A phenylalanine, set among leucines and valines, marked the helical binding surface of ATP synthase subunit delta from Bacteroidota. Lysines and histidines bordered this oily patch, against which variants of a 69-residue minibinder were ranked. No experiment stood behind the structures or the binding outcomes; all were predictions.

Target sequence: MRVNLLAKRYAQALFDLALEMKLEGKVEKDMHLVEHVLQDHREFKKLLKNPVVDDYKKVKLLNAVFGGHVQELTQKFFALIIKKDREMYLEPVCEAYIDIYQKYNNILPLELTTALKADKKSRETIVDKVAKATKMKIELHELVDEDIIGGFVINYEDYEFDASIKRQLKELQNEFSKNLFIKKL

Starting binder: PPPRTVDELEAAYPEPPRSGRERRRTARELRRIARRARAGGALDTVEDRLRLLRFFVEQGVDAYLLLAQ

Predicted starting complex, target first:
Amino acid sequence: MRVNLLAKRYAQALFDLALEMKLEGKVEKDMHLVEHVLQDHREFKKLLKNPVVDDYKKVKLLNAVFGGHVQELTQKFFALIIKKDREMYLEPVCEAYIDIYQKYNNILPLELTTALKADKKSRETIVDKVAKATKMKIELHELVDEDIIGGFVINYEDYEFDASIKRQLKELQNEFSKNLFIKKL
Amino acid sequence: PPPRTVDELEAAYPEPPRSGRERRRTARELRRIARRARAGGALDTVEDRLRLLRFFVEQGVDAYLLLAQ
Repeated sequence: MRVNLLAKRYAQALFDLALEMKLEGKVEKDMHLVEHVLQDHREFKKLLKNPVVDDYKKVKLLNAVFGGHVQELTQKFFALIIKKDREMYLEPVCEAYIDIYQKYNNILPLELTTALKADKKSRETIVDKVAKATKMKIELHELVDEDIIGGFVINYEDYEFDASIKRQLKELQNEFSKNLFIKKL
Repeated sequence: PPPRTVDELEAAYPEPPRSGRERRRTARELRRIARRARAGGALDTVEDRLRLLRFFVEQGVDAYLLLAQ
């Protein structure tokens, strides 16, 4: 989408400069912090998006909240974003930067959903298989969802591998329905 | 003694001011308290800064003016 393209351009520019300064990892931590704050703190997000608030006050607000907790480069980036009237895109920019950082470091975020918390051996087996198949470093994110009954679901990028008991029962139910229609003919 | 933490501040001002006159009085008092809290280290974390911001908004006070000095 157009918002994602603009956010990606700003994020790429920040990443390229951070990489040149050997700060790309530290700035990635900053992007996580800023993204978290924007997602969890509605009043802060509303103030930042308010067009009546002068640009210099928005810069001061960002620095008052994040000062001492982010890199100076990140603070200068805030000022640039506000000067360009792009503060409404700051959250997508953070997301894009994290994605660029992960791709540069060959990191694949992997979501593992299980009905009960997976044991260490199961996690390692899944991570190892995906790492071998993708040739990437796996960053594992675990979810527990009892509704899948058993088995597991793996999500990464645009792929979903659903090996849950819930899926298998649904497929059996679907086959039963098809057989009834065929039999009626 | 005046509030030194965000928790103490929230307890001292449980209801927002009801009038413009009361709001201006509250804003002056809160500026003074916020300066003391900052000097005492109560605003060293991002979370406490954001709690204070939310509190000022709930009181109807321009929070960016109080945070930015």

The starting binder met the target through its third helix and the loops on either side. Each trial made one or more substitutions in the template, meaning the best design up to that point.

Trial 1 made R49P in helix 3. Binder R49 had rested on target V65 and hydrogen-bonded to the backbone of A64, V65 and G67. With this substitution, affinity was predicted to fall sharply. No reliable pose emerged. Proline cannot donate those hydrogen bonds and may also have strained the helix.

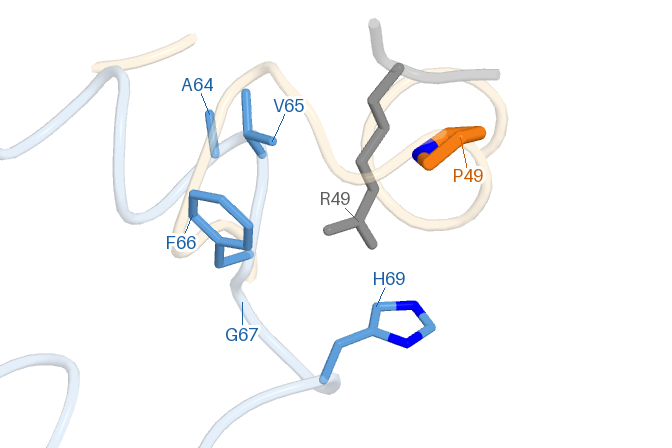
R49P laid onto the earlier pose near target A64, V65 and G67, with the old side chain gray, the new one orange and target residues blue. Dashes in these pictures mark polar contacts in a single prediction; the text goes by what most predictions agree on, which may be fewer bonds.

Trial 2 made R54P in the same helix, where the arginine had leaned on target E43. When binding was assessed, the variant was predicted to hold less strongly than the template. It could not be placed with confidence, perhaps because proline interrupted the helix's own hydrogen bonding.

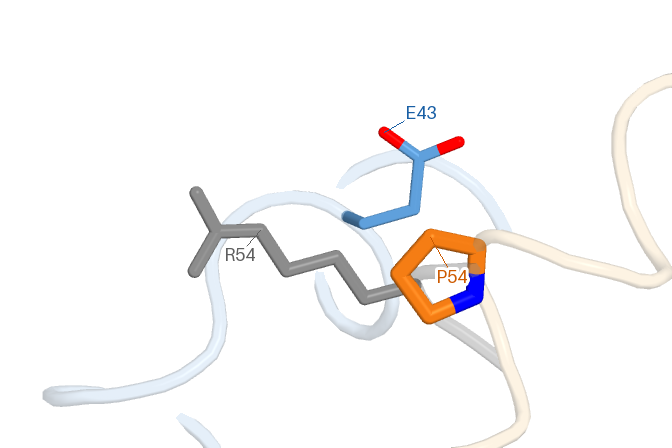
R54P beside target E43.

Trial 3 examined L65N, in the binder's C-terminal loop, where the leucine had no steady partner. Predicted binding was enhanced, and this became the template. N65 only grazed target K60, but binder V57 and Y64 now met target L47, with Y64 also hydrogen-bonding to its backbone. A polar residue may have let the loop settle more favorably.

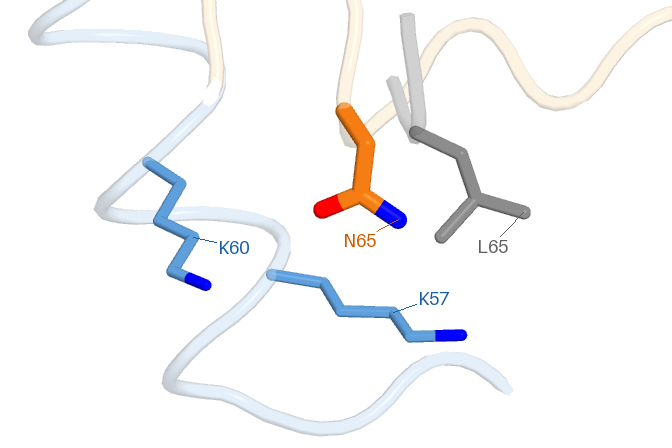
L65N near target K57 and K60.

Trial 4 made D44M in the loop before helix 3, where D44 had formed a backbone hydrogen bond to target H69. In this variant, the modelled association was weaker than in the template. No dependable pose was found. Aspartate often stabilizes the start of a helix, a role methionine may have filled poorly.

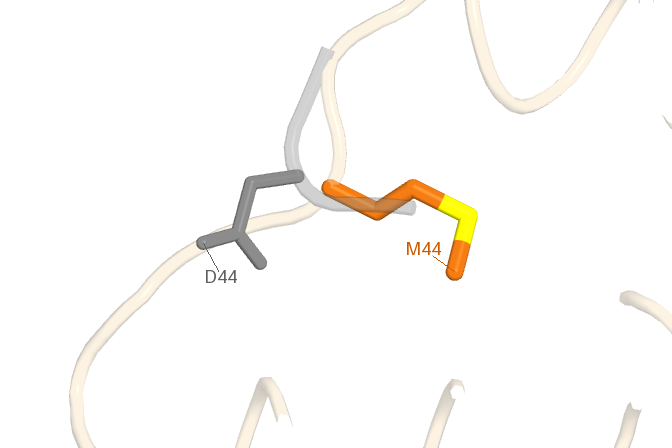
D44M, with no target residue close enough to draw.

Trial 5 paired R18S and V61D, at two binder loop positions without lasting target contacts. The predicted verdict was a large loss. The binder's placement was uncertain, so contacts neither explained the result nor singled out either substitution.

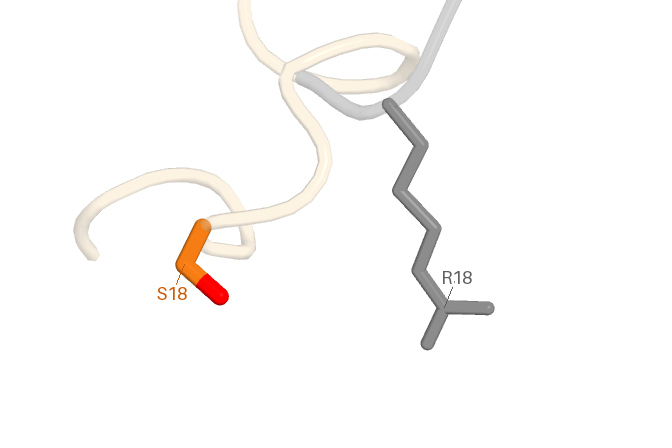
R18S laid onto the earlier pose, with no target residue close enough to draw.

Trial 6 combined L53V and L67F. Binder L53, in helix 3, had lain against target F44, L47 and L61, and loop residue L67 against target A64. With both substitutions, the binder ranked far above the template in predicted binding and replaced it. Binder V53 touched only target L61, F67 stayed on A64, and binder D62 gained a salt bridge to target K57. The smaller valine may have allowed better seating, though neither substitution was tested alone.

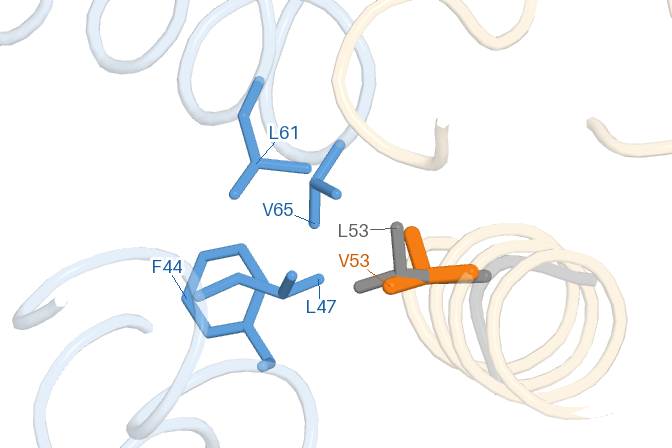
L53V among target F44, L47, L61 and V65.

Trial 7 made Y64F and N65L in the C-terminal loop. Y64 had contacted target L47, V53, K57 and L61 and hydrogen-bonded to the L47 backbone, while N65 by now hydrogen-bonded to target K60. Given this pair, affinity was expected to drop steeply. Both hydrogen bonds vanished, F64 left L47, and binder V53 lost target L61. The loop apparently needed at least one of those polar groups.

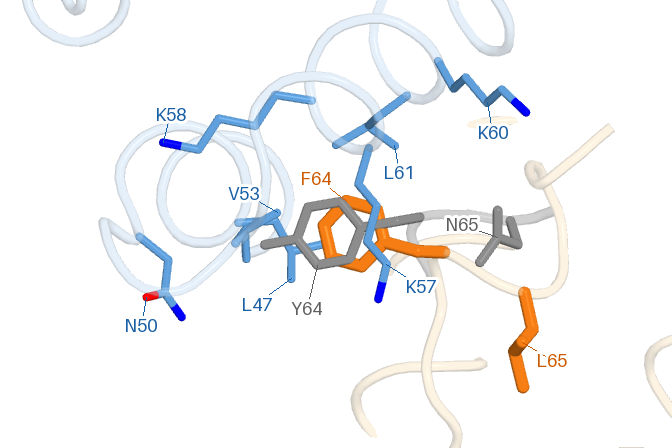
Y64F and N65L near target L47, V53, K57, K60 and L61.

Trial 8 made Y64F alone, removing just the hydroxyl from the tyrosine that bonded to the target L47 backbone. On assessment, the variant was predicted to bind far less strongly than the template. The ring kept all its packing partners, but the hydrogen bond disappeared, as did the bridge from binder D62 to target K57. The hydroxyl therefore seemed to anchor the loop in a way packing alone could not.

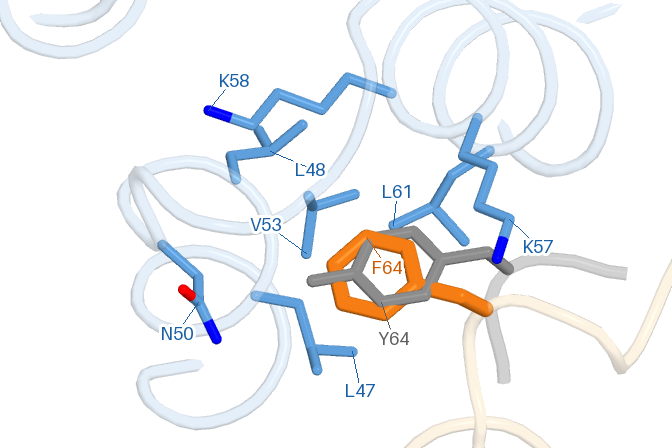
Y64F among target L47, V53, K57 and L61.

Trial 9 examined A37L with N65D. Binder A37, in helix 2, had no steady target contact, and N65 hydrogen-bonded to target K60. Computed binding improved, and both substitutions were carried forward. L37 remained off the interface, while D65 formed a salt bridge with K60. That charge pairing plausibly outweighed the loss of contacts from binder V46 to target F66 and from binder R49 to target A64, although A37L might have contributed through the fold.

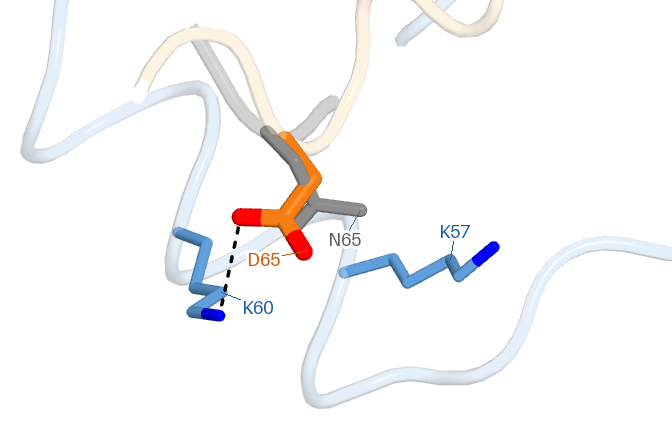
N65D near target K57 and K60.

Trial 10 made R49L and V57R in helix 3. R49 had hydrogen-bonded to the backbone of target V65 and G67, and V57 had touched target L47. In this variant, the predicted association was much weaker than in the template. L49 still packed against V65, and R57 against L47, but the R49 hydrogen bonds were gone. Binder D44 also lost target H69, and binder A63 lost L47. New contacts, including a salt bridge from binder R54 to target E43, apparently could not compensate.

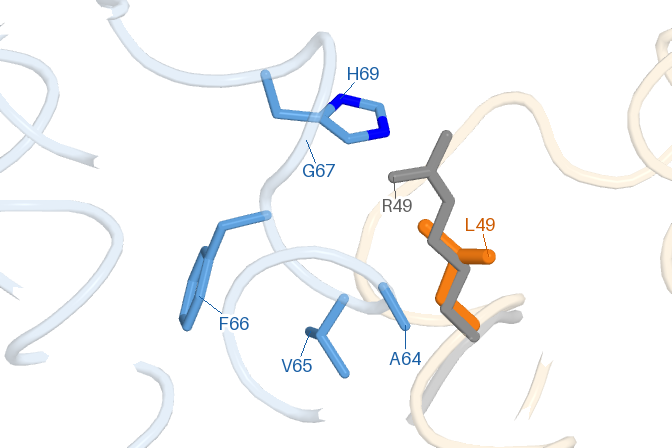
R49L near target A64, V65, G67 and H69.

Trial 11 joined R49H and Y64Q, replacing the binder residues that hydrogen-bonded to the target backbone at V65 and G67 and at L47, respectively. The computed verdict was a heavy loss. No trustworthy pose resulted. Both replacements were polar, but they may have been too short to reach the same partners.

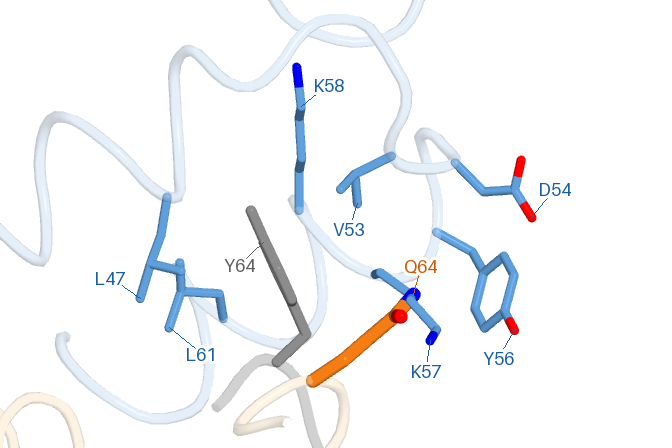
Y64Q laid onto the earlier pose near target L47, V53, K57 and L61.

Trial 12 made V46F near the start of helix 3, where the valine had nestled against target L33 and H69. With V46F, the binder ranked far below the template in predicted binding. The phenylalanine kept both partners, reached target V37 and added a backbone hydrogen bond to H69. These contacts did not explain the loss, though the ring may have been too bulky to sit comfortably.

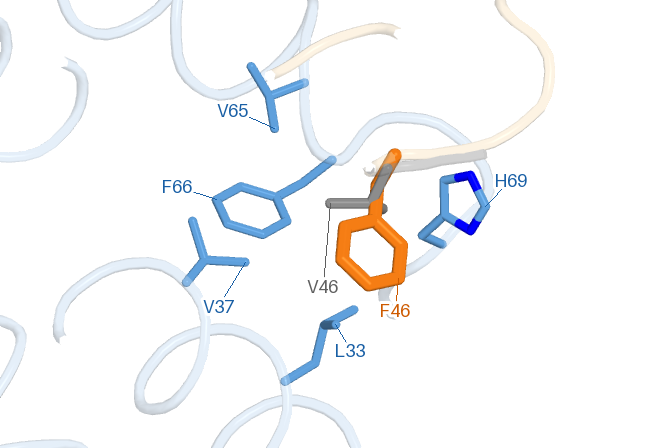
V46F among target L33, V37, F66 and H69.

Trial 13 paired the loop substitutions D44L and F67M. D44 had its backbone hydrogen bond to target H69, while F67 by now only brushed target A64. With these changes, affinity was expected to decrease. L44 kept the bond, and M67 lay against target L61 and A64. However, binder V53, D62 and A63 lost target L61, K57 and L47, respectively, suggesting that local packing came at the expense of the wider fit.

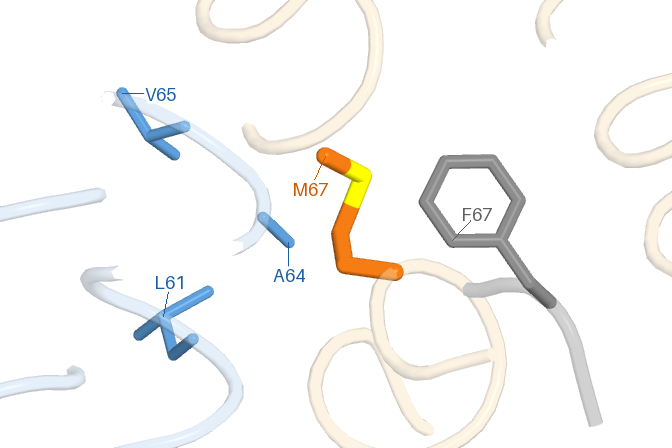
F67M near target L61, A64 and V65, with the old binder laid onto the new pose.

Trial 14 made R49P in the current template, where the arginine touched target V65 and hydrogen-bonded to the backbone of V65 and G67. Assessed for binding, the variant was predicted to hold less tightly. Proline kept the V65 packing without the hydrogen bonds. Binder V46 gained target V65, but D44 lost target H69 and A63 lost target L47. Again, packing seemed a poor replacement for arginine's hydrogen bonds.

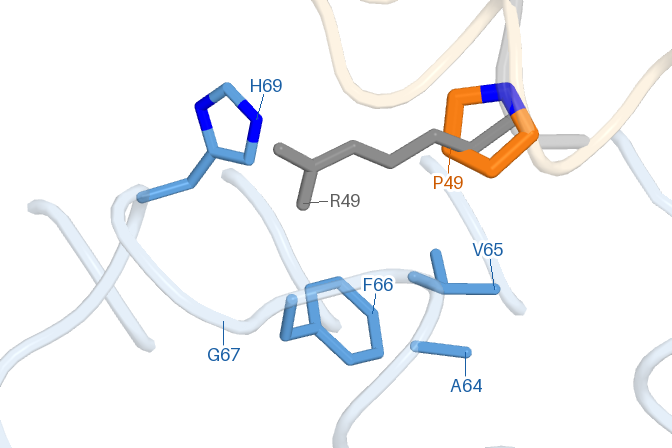
R49P near target A64, V65, G67 and H69.

Trial 15 examined V46I with R54E, both in helix 3. V46 had contacted target L33 and H69, and R54 had only skimmed target E43. Predicted binding was greatly diminished. I46 kept H69 but traded L33 for target V65 and F66, while E54 hydrogen-bonded to target H41. Extra bulk at position 46, repulsion between E54 and target E43, or both could have been responsible.

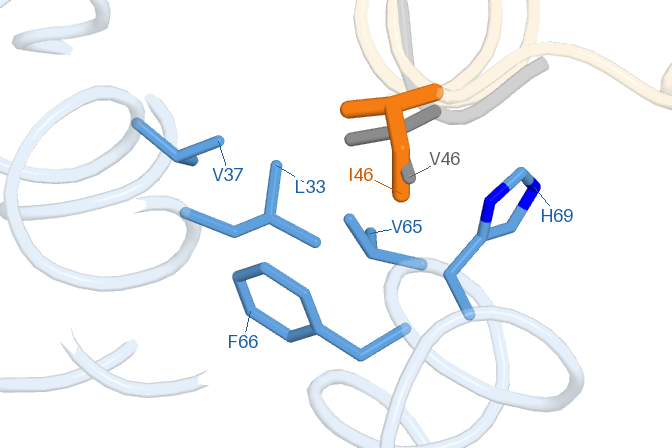
V46I among target L33, V65, F66 and H69.

Trial 16 made R49S and V53I. Binder R49 had bonded to the backbone of target V65 and G67, and binder V53 had rested on target L61. In this variant, the modelled association was far weaker than in the template. S49 kept only the V65 packing, while I53 touched target F44 as well as L61. Serine was probably too short to supply the hydrogen bonds, though the larger isoleucine may also have carried a cost.

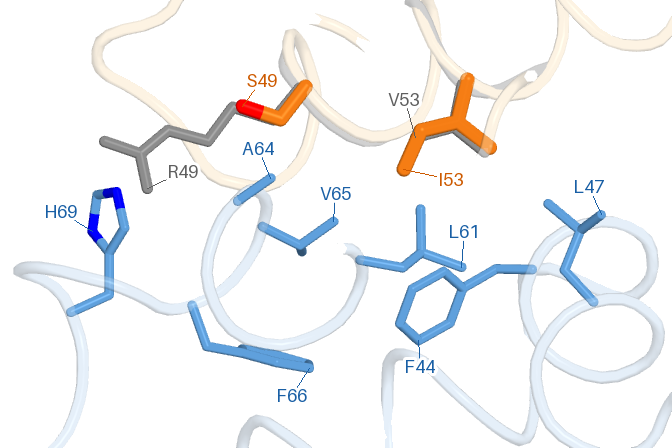
R49S and V53I near target F44, L61, A64 and V65.

Trial 17 combined V53L and D65E. Binder V53 had touched target L61, and D65 had paired with target K60. The predicted verdict was a large loss. L53 spread across target F44, L47 and L61, and binder R49 regained the target A64 backbone. Yet E65 found no steady partner, and binder D62 lost target K57. Slightly longer side chains may have put the loop's charges out of register.

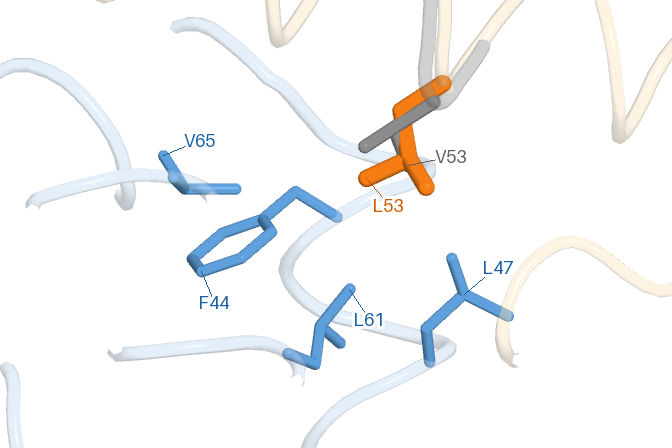
V53L among target F44, L47, L61 and V65.

The best design overall came from trial 9 and carried A37L, L53V, L65D and L67F relative to the start. It ranked far above the starting binder in predicted binding, and its interface was modelled with confidence.

Final binder: PPPRTVDELEAAYPEPPRSGRERRRTARELRRIARRLRAGGALDTVEDRLRLVRFFVEQGVDAYDLFAQ

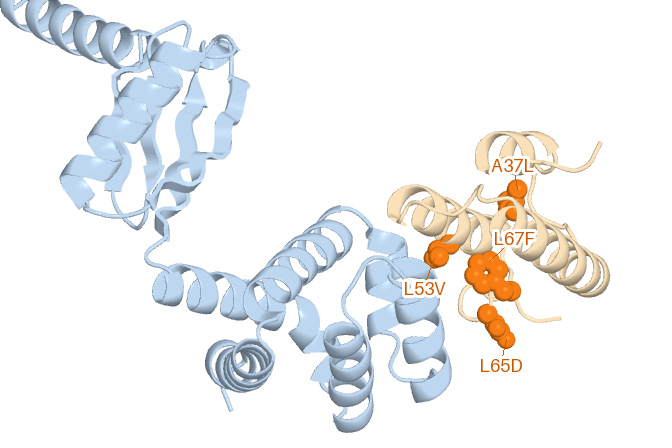
The whole final complex, with the target pale blue, the binder pale orange and side chains that differ from the start as orange spheres.

The predictions favored a compact hydrophobic face on helix 3, flanked by hydrogen bonds to the target backbone. On that face, binder V46 met target L33 and H69, L50 covered target V37, H41, F44 and V65, V53 met target L61, and V57 met target L47. The flanking anchors were arginine at binder position 49, reaching target V65 and G67, and tyrosine at 64, reaching target L47. Aspartates at binder 62 and 65 matched target K57 and K60, and aspartate was also preferred at 44.

The predictions disfavored proline in helix 3, removal of the Y64 hydroxyl and every variant that replaced R49. Variants with anything larger than valine at binder 46 or 53 also fared worse, although position 53 was never changed alone. Added hydrophobic contact did not make up for lost hydrogen bonds and salt bridges.